Client: My binder has to settle on a surface that asks for several things at once. The target offers arginines that want a negative partner, acids that want a positive one, exposed aromatic and greasy side chains, a glycine-rich loop with little to grip, and strands whose backbone can hydrogen-bond. The target is a DUF3168 domain-containing protein from Halomonas, and the binder is a nanobody, numbered straight along its chain.
Target sequence: MSALDLLNNHLAGLPALDGVQRIFYRWYDEDVAQGAPPFLLLRPDGGGIENELMQQPDVRLAVCFDYPHECDAAINAIKDFLIQNHTAPGVCNFEILASPTGPFLLNNERNISQMTVRVWT
Starting nanobody: EVQLLESGGGLVQPGGSLRLSCAASGRTSNITIMAWFRQAPGKERELVSEINNGGGITYADSVKGRFTISRDNSKNTLYLQMNSLKPEDTAVYYCNAEYQYGRRLRNYWGQGTLVTVSS

The predicted pose of the binder on its target:
């Protein structure tokens, strides 16, 4: 089970992500105007530690919503959840490497906020 | 703004190798991530590999050990060395640059270069 899958499963049922589509490896959806479902993107972020003895891949999370305050609410809910629930089956720590960045305005006038989580397995 | 120009695609036999290049021009100092994506017919565009400003590198599991990403900052050029190519690697390969300036986030894409792996 990948670090992306482990983190995604850990965030399952988080109320702030209700109705939020989960997207893996894909690109920000620049072709979709406001009114589309929000999404949470999970993809690898370079900088993790991976070797025969240690597996600490970094995962980039990005939330996309129509309005900046929705991005703020969602990304901070994820952050707060991970601080309070930093372990899961197969994961000895979810480490937030830096405070969330954003919200950033996309060309489609939707907004995106991002953060990076190190998954210690 | 940023312009990206890919080259190096072509037809190759299984087990062969290709090297893709992506020349970046324009306001390249605000680029935070450069990446290779690919899209096979009827499939979604997917990340192949990326490199960030700190030199951190990521590979999709399907290409680990076979593909190598690198960057020449003096030439503003991104490379993808593809070895041990398989038919499932057949796709249009796109260069991507993530650009951040102020509150704006932009992604720039090249036109794509076709890689065909076939007997």
């Amino acid at each position: 089970m990948s670090a992306l899958d482990l983190l995604n499963n850990h965030l399952a049922g988080l109320p702030a992500l209700d109705g939020v589509q989960r997207i893996f490896y894909r690109w920000y959806d620049e072709d979709v105007a406001q009114g589309a479902p929000p999404f949470l993107l999970l993809r690898p972020d370079g900088g993790g530690i991976e070797n025969e003895l240690m597996q600490q891949p970094d995962v980039r999370l990005a939330v996309c919503f129509d309005y900046p305050h929705e991005c703020d609410a969602a990304i901070n809910a994820i952050k707060d959840f991970l601080i309070q629930n930093h372990t899961a089956p197969g994961v000895c720590n979810f480490e937030i490497l830096a405070s969330p960045t954003g919200p950033f305005l996309l060309n489609n006038e939707r907004n995106i906020s991002q953060m990076t989580v190190r998954v210690w397995t | 703004e940023v312009q990206l120009l890919e080259s190096g695609g072509g037809l190759v036999q299984p087990g062969g190798s290709l090297r893709l290049s992506c020349a970046a021009s324009g306001r390249t100092s605000n680029i935070t991530i450069m990446a290779w994506f690919r899209q096979a017919p009827g499939k979604e565009r997917e990340l192949v590999s990326e490199i960030n400003n700190g030199g951190g590198i990521t590979y999709a599991d399907s290409v680990k050990g076979r593909f190598t990403i690198s960057r020449d900052n003096s030439k503003n050029t991104l490379y993808l060395q593809m070895n041990s190519l398989k038919p499932e690697d057949t796709a249009v390969y796109y260069c991507n640059a993530e650009y951040q300036y102020g509150r704006r986030l932009r992604n720039y894409w090249g036109q794509g270069t076709l890689v065909t792996v076939s007997s």

Consultant: One caution before we begin: the structures and the binding changes alike are computed, coming from a structure prediction model's judgement of each variant's interface, not from measurement. The starting nanobody is our first template, and a mutant replaces it only if it is predicted to bind better.

Client: Start in CDR2 with G56R. G56 makes only slight contact with the target's G46 and G47. Does the mutant gain or lose affinity for the target?

Consultant: It is predicted to gain affinity, so R56 joins the template. The new side chain packs against the target's G47. A likely reason is reach: arginine offers a long side chain where glycine has none.

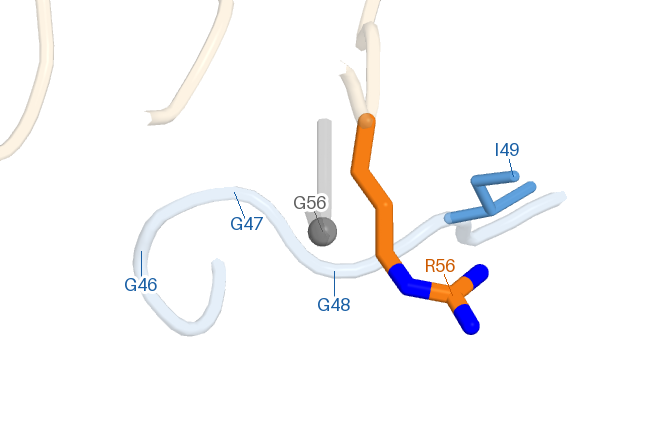
G56R beside the target's G46, G47, G48 and I49, with the old side chain gray, the new one orange and the target's residues blue. Here and below, any dashes link polar atoms that lie close in one sampled model; the discussion ignores those that don't recur across predictions.

Client: Next, R56H/N107M. R56 packs on the target's G47, and N107, in CDR3, packs on its W27. Is this pair of changes harmful or helpful to the complex?

Consultant: Harmful, by the prediction, so the template stays. H56 now lies on the target's G46, while M107 packs on Y28 and E30 and its backbone bonds to E30. The whole pose shifts, and the binder's E50 loses its salt bridge with the target's R26 as E44 picks one up. That rearrangement may be the cost, but the pair doesn't show which change causes it.

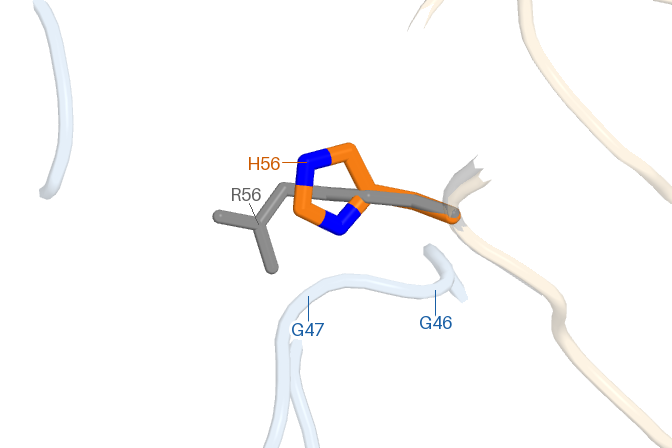
R56H near the target's G46 and G47, with the old binder laid onto the new pose.

Client: How would N107A alone change the interaction? N107 still rests on the target's W27.

Consultant: It likely wouldn't change it; the prediction is about level, and N107 stays in the template. A107 still packs on W27. Perhaps even a small nonpolar side chain supplies enough of that contact.

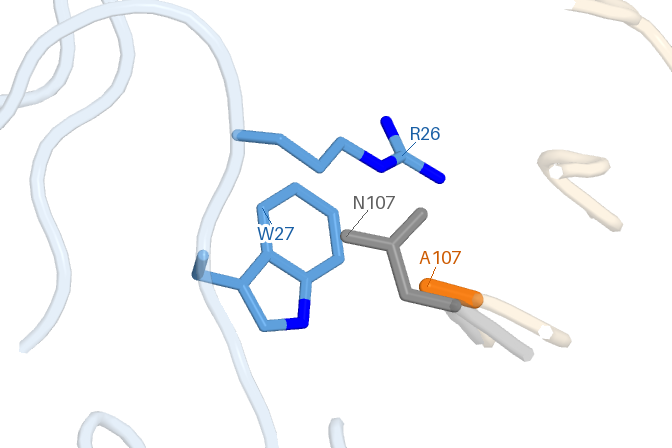
N107A beside the target's R26 and W27.

Client: Now two CDR3 arginines, R103N/R106N. R103 bonds through its side chain to the backbone of the target's P103, and backbone to backbone with L105. R106 bonds to the backbone of the target's L105 and to N107, and packs on L106 and N107. How do these changes affect binding?

Consultant: Together they are predicted to boost it, and both enter the template. N103 keeps the backbone pairing with the target's L105. N106 bonds to N107's side chain and backbone and packs on it. Nearby, the binder's R104 gains a salt bridge with the target's E109, which may contribute. The two changes can't be credited separately.

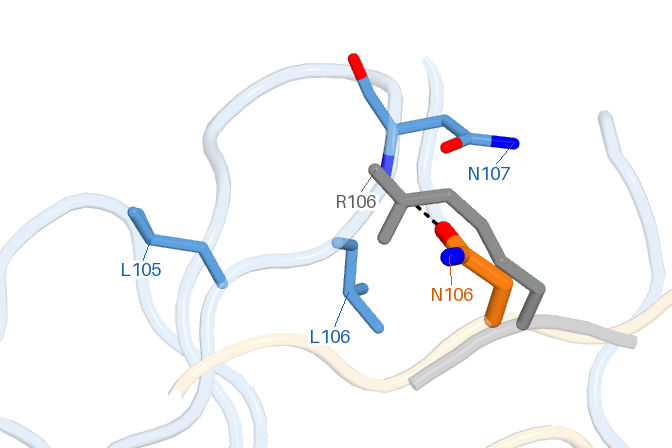
R106N beside the target's L105, L106 and N107.

Client: Does R56G/N107I leave binding unchanged? R56 packs on the target's G46 and G47; N107 packs on W27 and now also bonds to its backbone.

Consultant: No, binding is expected to go down, and the template holds. G56 only grazes G46. I107 still packs on W27 but has no polar group to make the side-chain hydrogen bond. The R104 salt bridge with the target's E109 also disappears, a plausible part of the loss, though the two changes remain entangled.

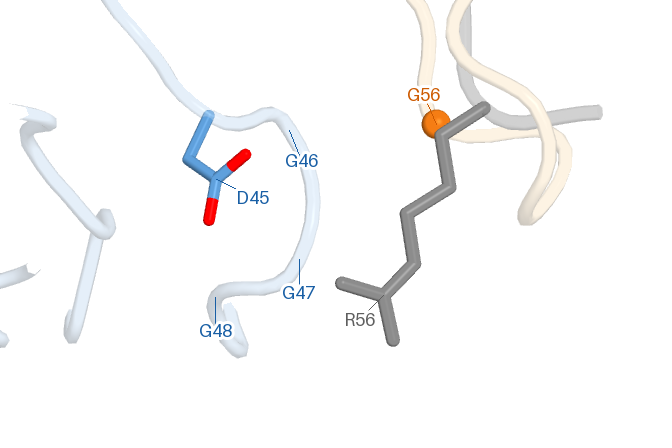
R56G beside the target's D45, G46, G47 and G48.

Client: Would R56N/N103R/N107I hurt how this binder sticks? R56 and N107 have the contacts just described, and N103 pairs backbone to backbone with the target's L105.

Consultant: Yes, it's predicted to hurt badly, so the template is kept. N56 still packs on G47, R103 keeps the backbone pairing, and I107 packs on W27 and Y28. Losing N107's hydrogen bond could matter, but so many contacts survive that they don't explain the size of the drop.

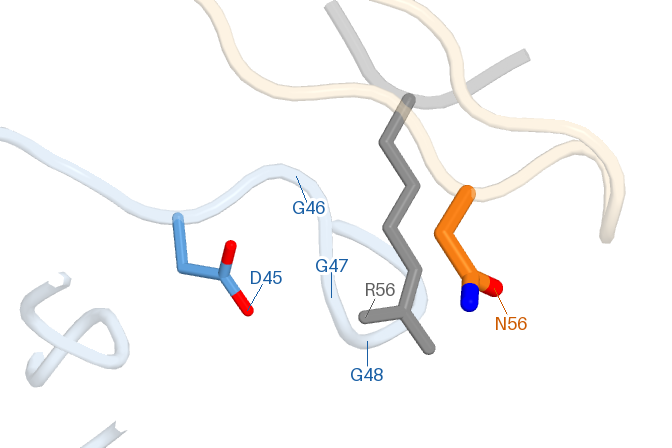
R56N beside the target's D45, G46, G47 and G48.

Client: Tell me whether R56G/Y59W/L105I gains or loses affinity. R56 sits on the target's G46 and G47. Y59, in CDR2, has no lasting contact. The binder's L105, in CDR3, packs on the target's W27 and F104 and pairs with its L105 through backbone.

Consultant: It gains affinity in the prediction, and all three changes join the template. G56 has no lasting contact, but W59 packs on the target's N51 and E52 and pairs through backbone with N51 and L53. I105 keeps its earlier contacts and adds I112. The broad tungsten-like reach of tryptophan's rings may help, though the trio leaves credit shared.

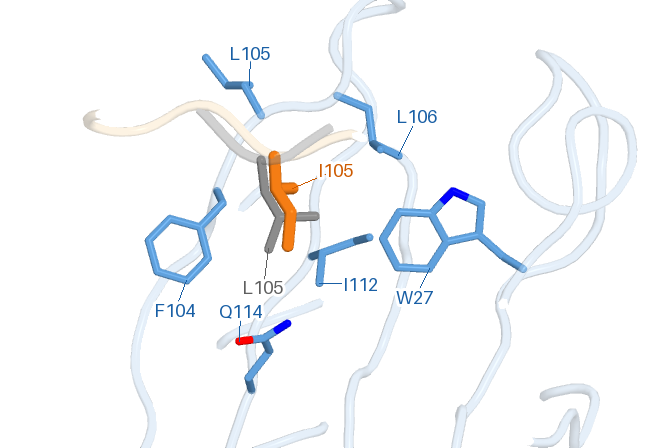
L105I beside the target's W27, F104, L105, L106, I112 and Q114.

Client: Is N106R harmful or helpful? N106 bonds to the side chain and backbone of the target's N107.

Consultant: Harmful, and by a wide margin in the prediction; N106 stays. The model can't place this mutant with confidence, so there are no contacts to read and no sound structural reason to offer. Arginine stood here in the starting nanobody, so the verdict applies to the present template.

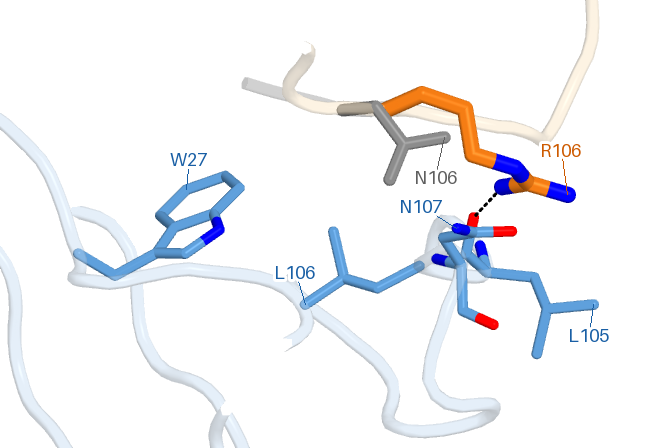
N106R beside the target's W27, L105, L106 and N107.

Client: How would R104F change the interaction? R104, in CDR3, packs on the target's L105, bonds to the backbone of L106 and forms a salt bridge with E109.

Consultant: It would weaken it, according to the prediction, so R104 remains. F104 still packs on the target's L105, but an uncharged ring can't pair with E109. That lost charge partnership is the likeliest reason.

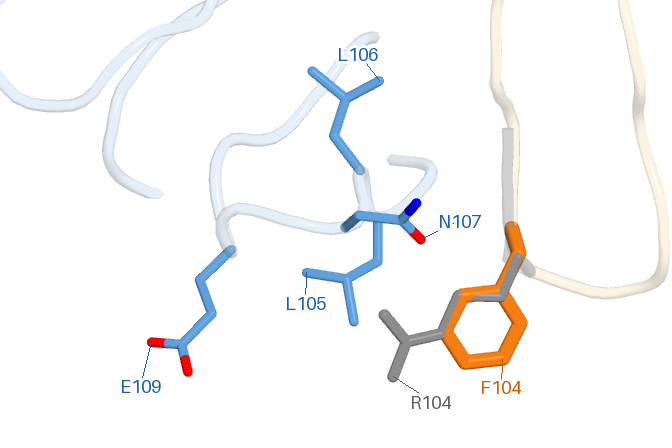
R104F beside the target's L105, L106, N107 and E109.

Client: What does I57L/E98Y do to binding? I57, in CDR2, lightly touches the target's E50 and N51. E98, in CDR3, forms a salt bridge with R43.

Consultant: It erodes binding severely, as modelled, and the template stands. L57 makes only light contacts, spread from the target's G46 to Q56. Y98 turns to W27, leaving R43 without its acidic partner, and the R104 salt bridge with E109 goes too. Lost charge pairing probably matters, but the two changes aren't separated.

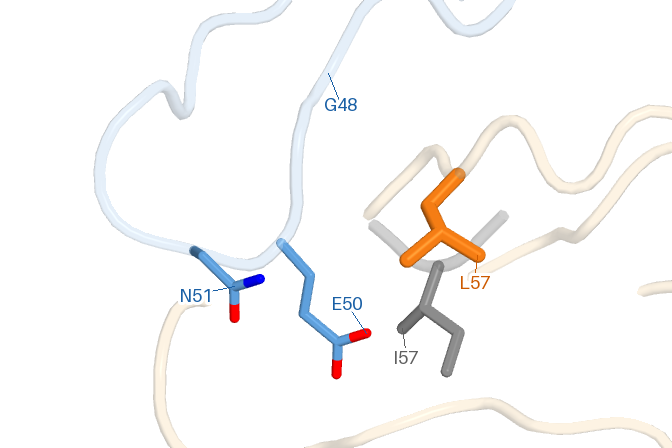
I57L beside the target's G48, E50 and N51.

Client: Does N52D/E98I/N106T leave binding unchanged? N52, in CDR2, bonds to the backbone of the target's G46; E98 pairs with R43; N106 bonds to N107.

Consultant: No, binding is predicted to go down sharply, and none of the three is kept. D52 finds no lasting contact, I98 packs on the target's W27, and T106 only skims E30 and N107. The pose shifts as well. Isoleucine can't replace E98's charge, which may be part of the trouble, but no single change can be blamed.

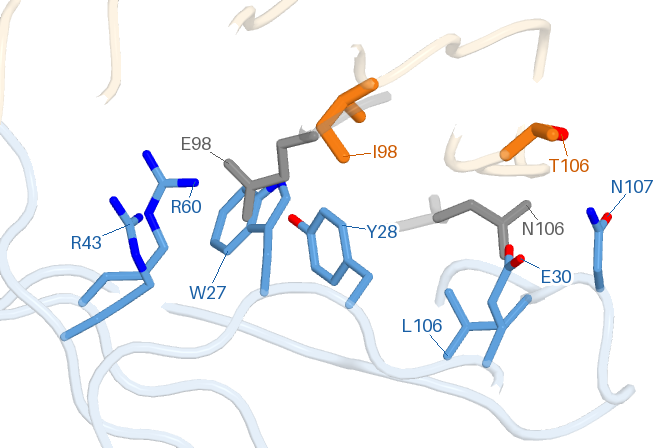
N106T and E98I with the target's W27, Y28, E30, R43, R60, L106 and N107.

Client: Would W59Y hurt how this binder sticks? W59 packs on the target's N51 and E52, with backbone pairing to N51 and L53.

Consultant: Yes, it's predicted to hurt a great deal, so W59 stays. Y59 holds no lasting contact with the target. Tyrosine is aromatic too, but its smaller ring system probably gives too little surface here.

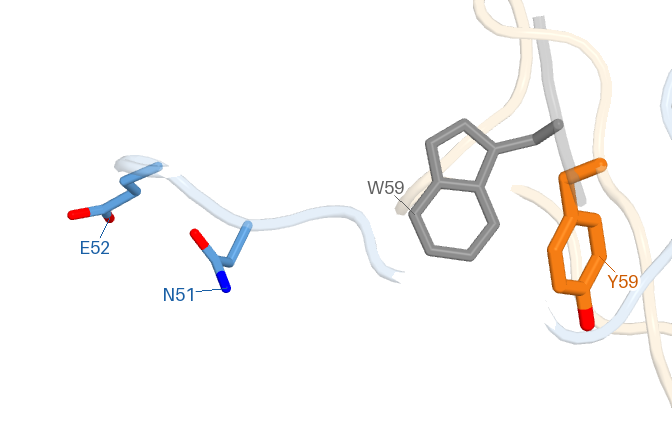
W59Y beside the target's N51 and E52.

Client: Does T58V gain or lose affinity? T58, next door in CDR2, packs on the target's L53.

Consultant: It is predicted to gain affinity, and V58 enters the template. V58 packs on the same leucine, and the neighbouring I57 gains a backbone pairing with the target's I49. Valine lacks threonine's hydroxyl, so it is probably a better match for a greasy partner.

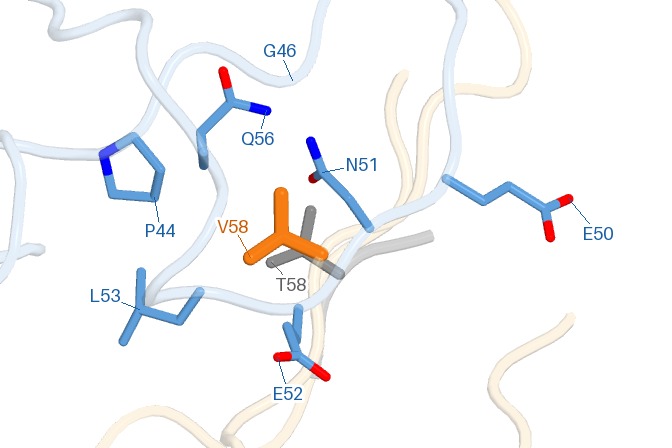
T58V beside the target's P44, G46, E50, N51, E52, L53 and Q56.

Client: Is I57K harmful or helpful? I57 now pairs through backbone with the target's I49 and N51 and packs on E50.

Consultant: Neither; it is predicted to be roughly neutral, so I57 stays. K57 keeps the same contacts. Its positive charge sits near the acidic E50, yet no salt bridge is modelled, which may be why nothing is gained.

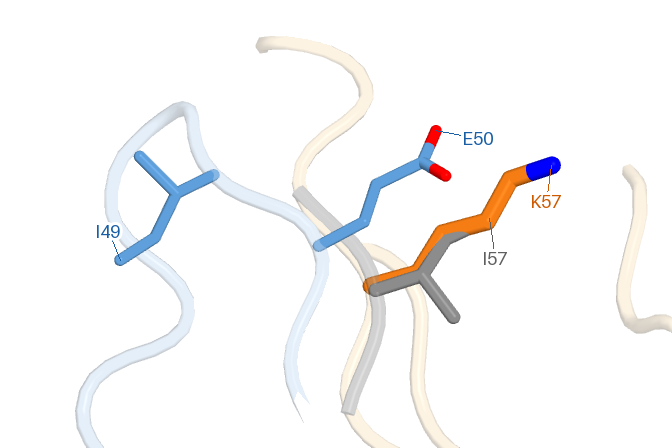
I57K beside the target's I49 and E50.

Client: How would I33V, in CDR1, change the interaction? I33 only brushes the target's R26 and R43.

Consultant: It likely wouldn't change it, on the prediction, and I33 is retained. V33 brushes the same two arginines. Both side chains are nonpolar and similar in size, so little difference is expected.

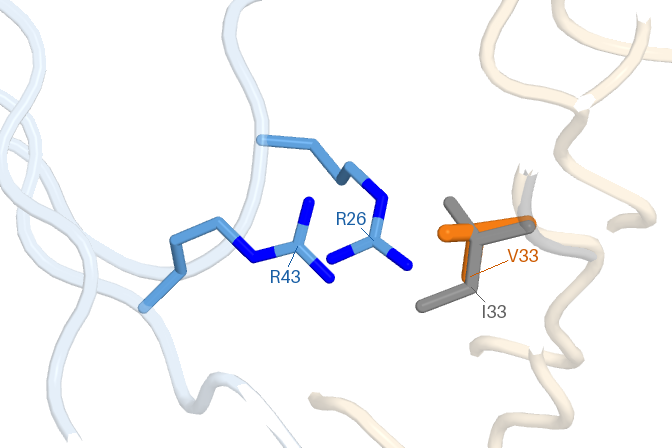
I33V beside the target's R26 and R43.

Client: What does I57K/W59Y/N103V do to binding? I57 has the contacts we just covered. W59 packs on the target's E50, N51 and E52 and pairs through backbone with N51 and L53. N103 pairs through backbone with L105.

Consultant: It erodes binding, by the prediction, and the template is unchanged. K57 keeps only the backbone pairing with N51. Y59 keeps its backbone pairings but packs on E50 alone, and V103 still pairs with the target's L105. The smaller ring at 59 is a reasonable suspect, since I57K by itself is neutral, but N103V can't be ruled out.

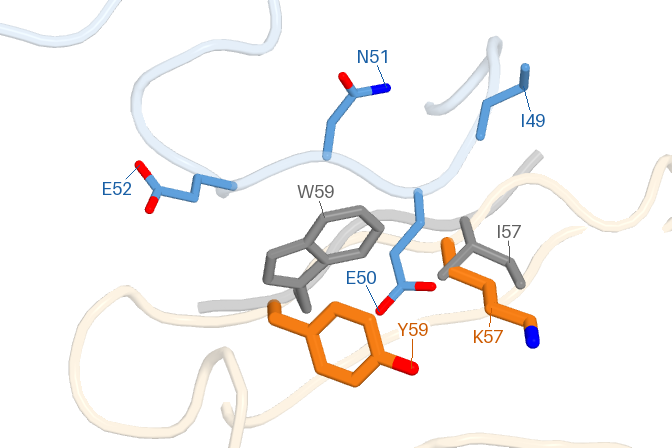
W59Y and I57K beside the target's I49, E50, N51 and E52.

Client: Does S29D/I57K leave binding unchanged? S29, in CDR1, has no lasting contact with the target, and I57 is as before.

Consultant: Yes, it is predicted to be unchanged, so neither change is adopted. D29 still has no lasting contact, and K57 repeats those of I57. A side chain that doesn't meet the target has little obvious way to help.

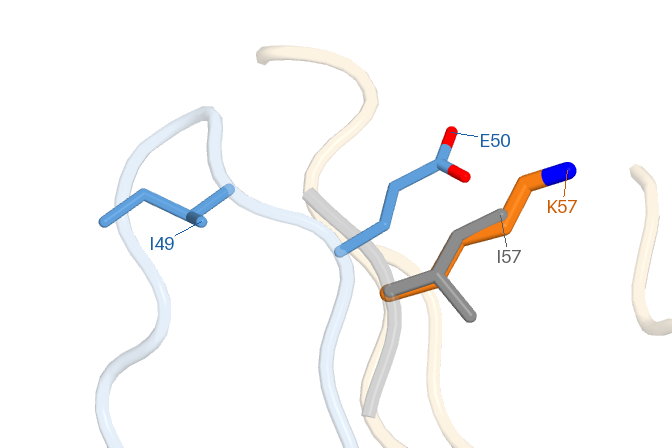
I57K beside the target's I49 and E50.

Client: That was the last change. Which design stands?

Consultant: The template that took on T58V. It differs from the starting nanobody by T58V, Y59W, R103N, L105I and R106N, with glycine back at 56, and it is predicted to bind far better than the start.
Final nanobody: EVQLLESGGGLVQPGGSLRLSCAASGRTSNITIMAWFRQAPGKERELVSEINNGGGIVWADSVKGRFTISRDNSKNTLYLQMNSLKPEDTAVYYCNAEYQYGNRINNYWGQGTLVTVSS

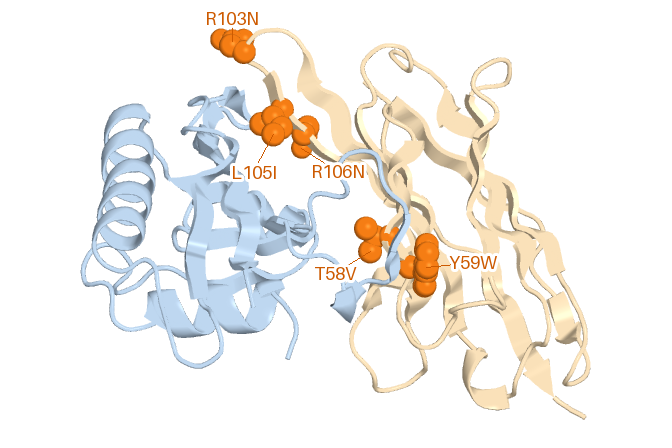
The whole final complex, target pale blue and binder pale orange, with the side chains that differ from the start as orange spheres.

Client: So what does this target want from a binder?

Consultant: The predictions favor a broad aromatic at 59, where tryptophan covers the target's E50, N51 and E52 and tyrosine falls short. Beside it, 58 favors a small nonpolar side chain against L53.

In CDR3, charge should be matched. An arginine at 104 suits the target's E109, and its loss to phenylalanine is costly. An acid at 98 suits R43; tyrosine and isoleucine there appear only in mutants that fall far, though always alongside other changes. Asparagine is favored at 106, where returning to arginine is predicted to be very damaging. At 103 it came in with N106, so its own share is unknown. Isoleucine at 105 fits the pocket of W27, F104 and I112, but it too arrived in company.

Some positions are forgiving. Lysine at 57 and valine at 33 change little, and alanine at 107 was neutral in an earlier template. Methionine and isoleucine at 107 occur only in losing combinations, so they are best treated with caution. Arginine at 56 helped early, yet glycine returned in a better combination, so that position needs no large side chain.

Avoid, then, trimming the aromatic at 59, removing the charges at 98 and 104, or putting arginine back at 106.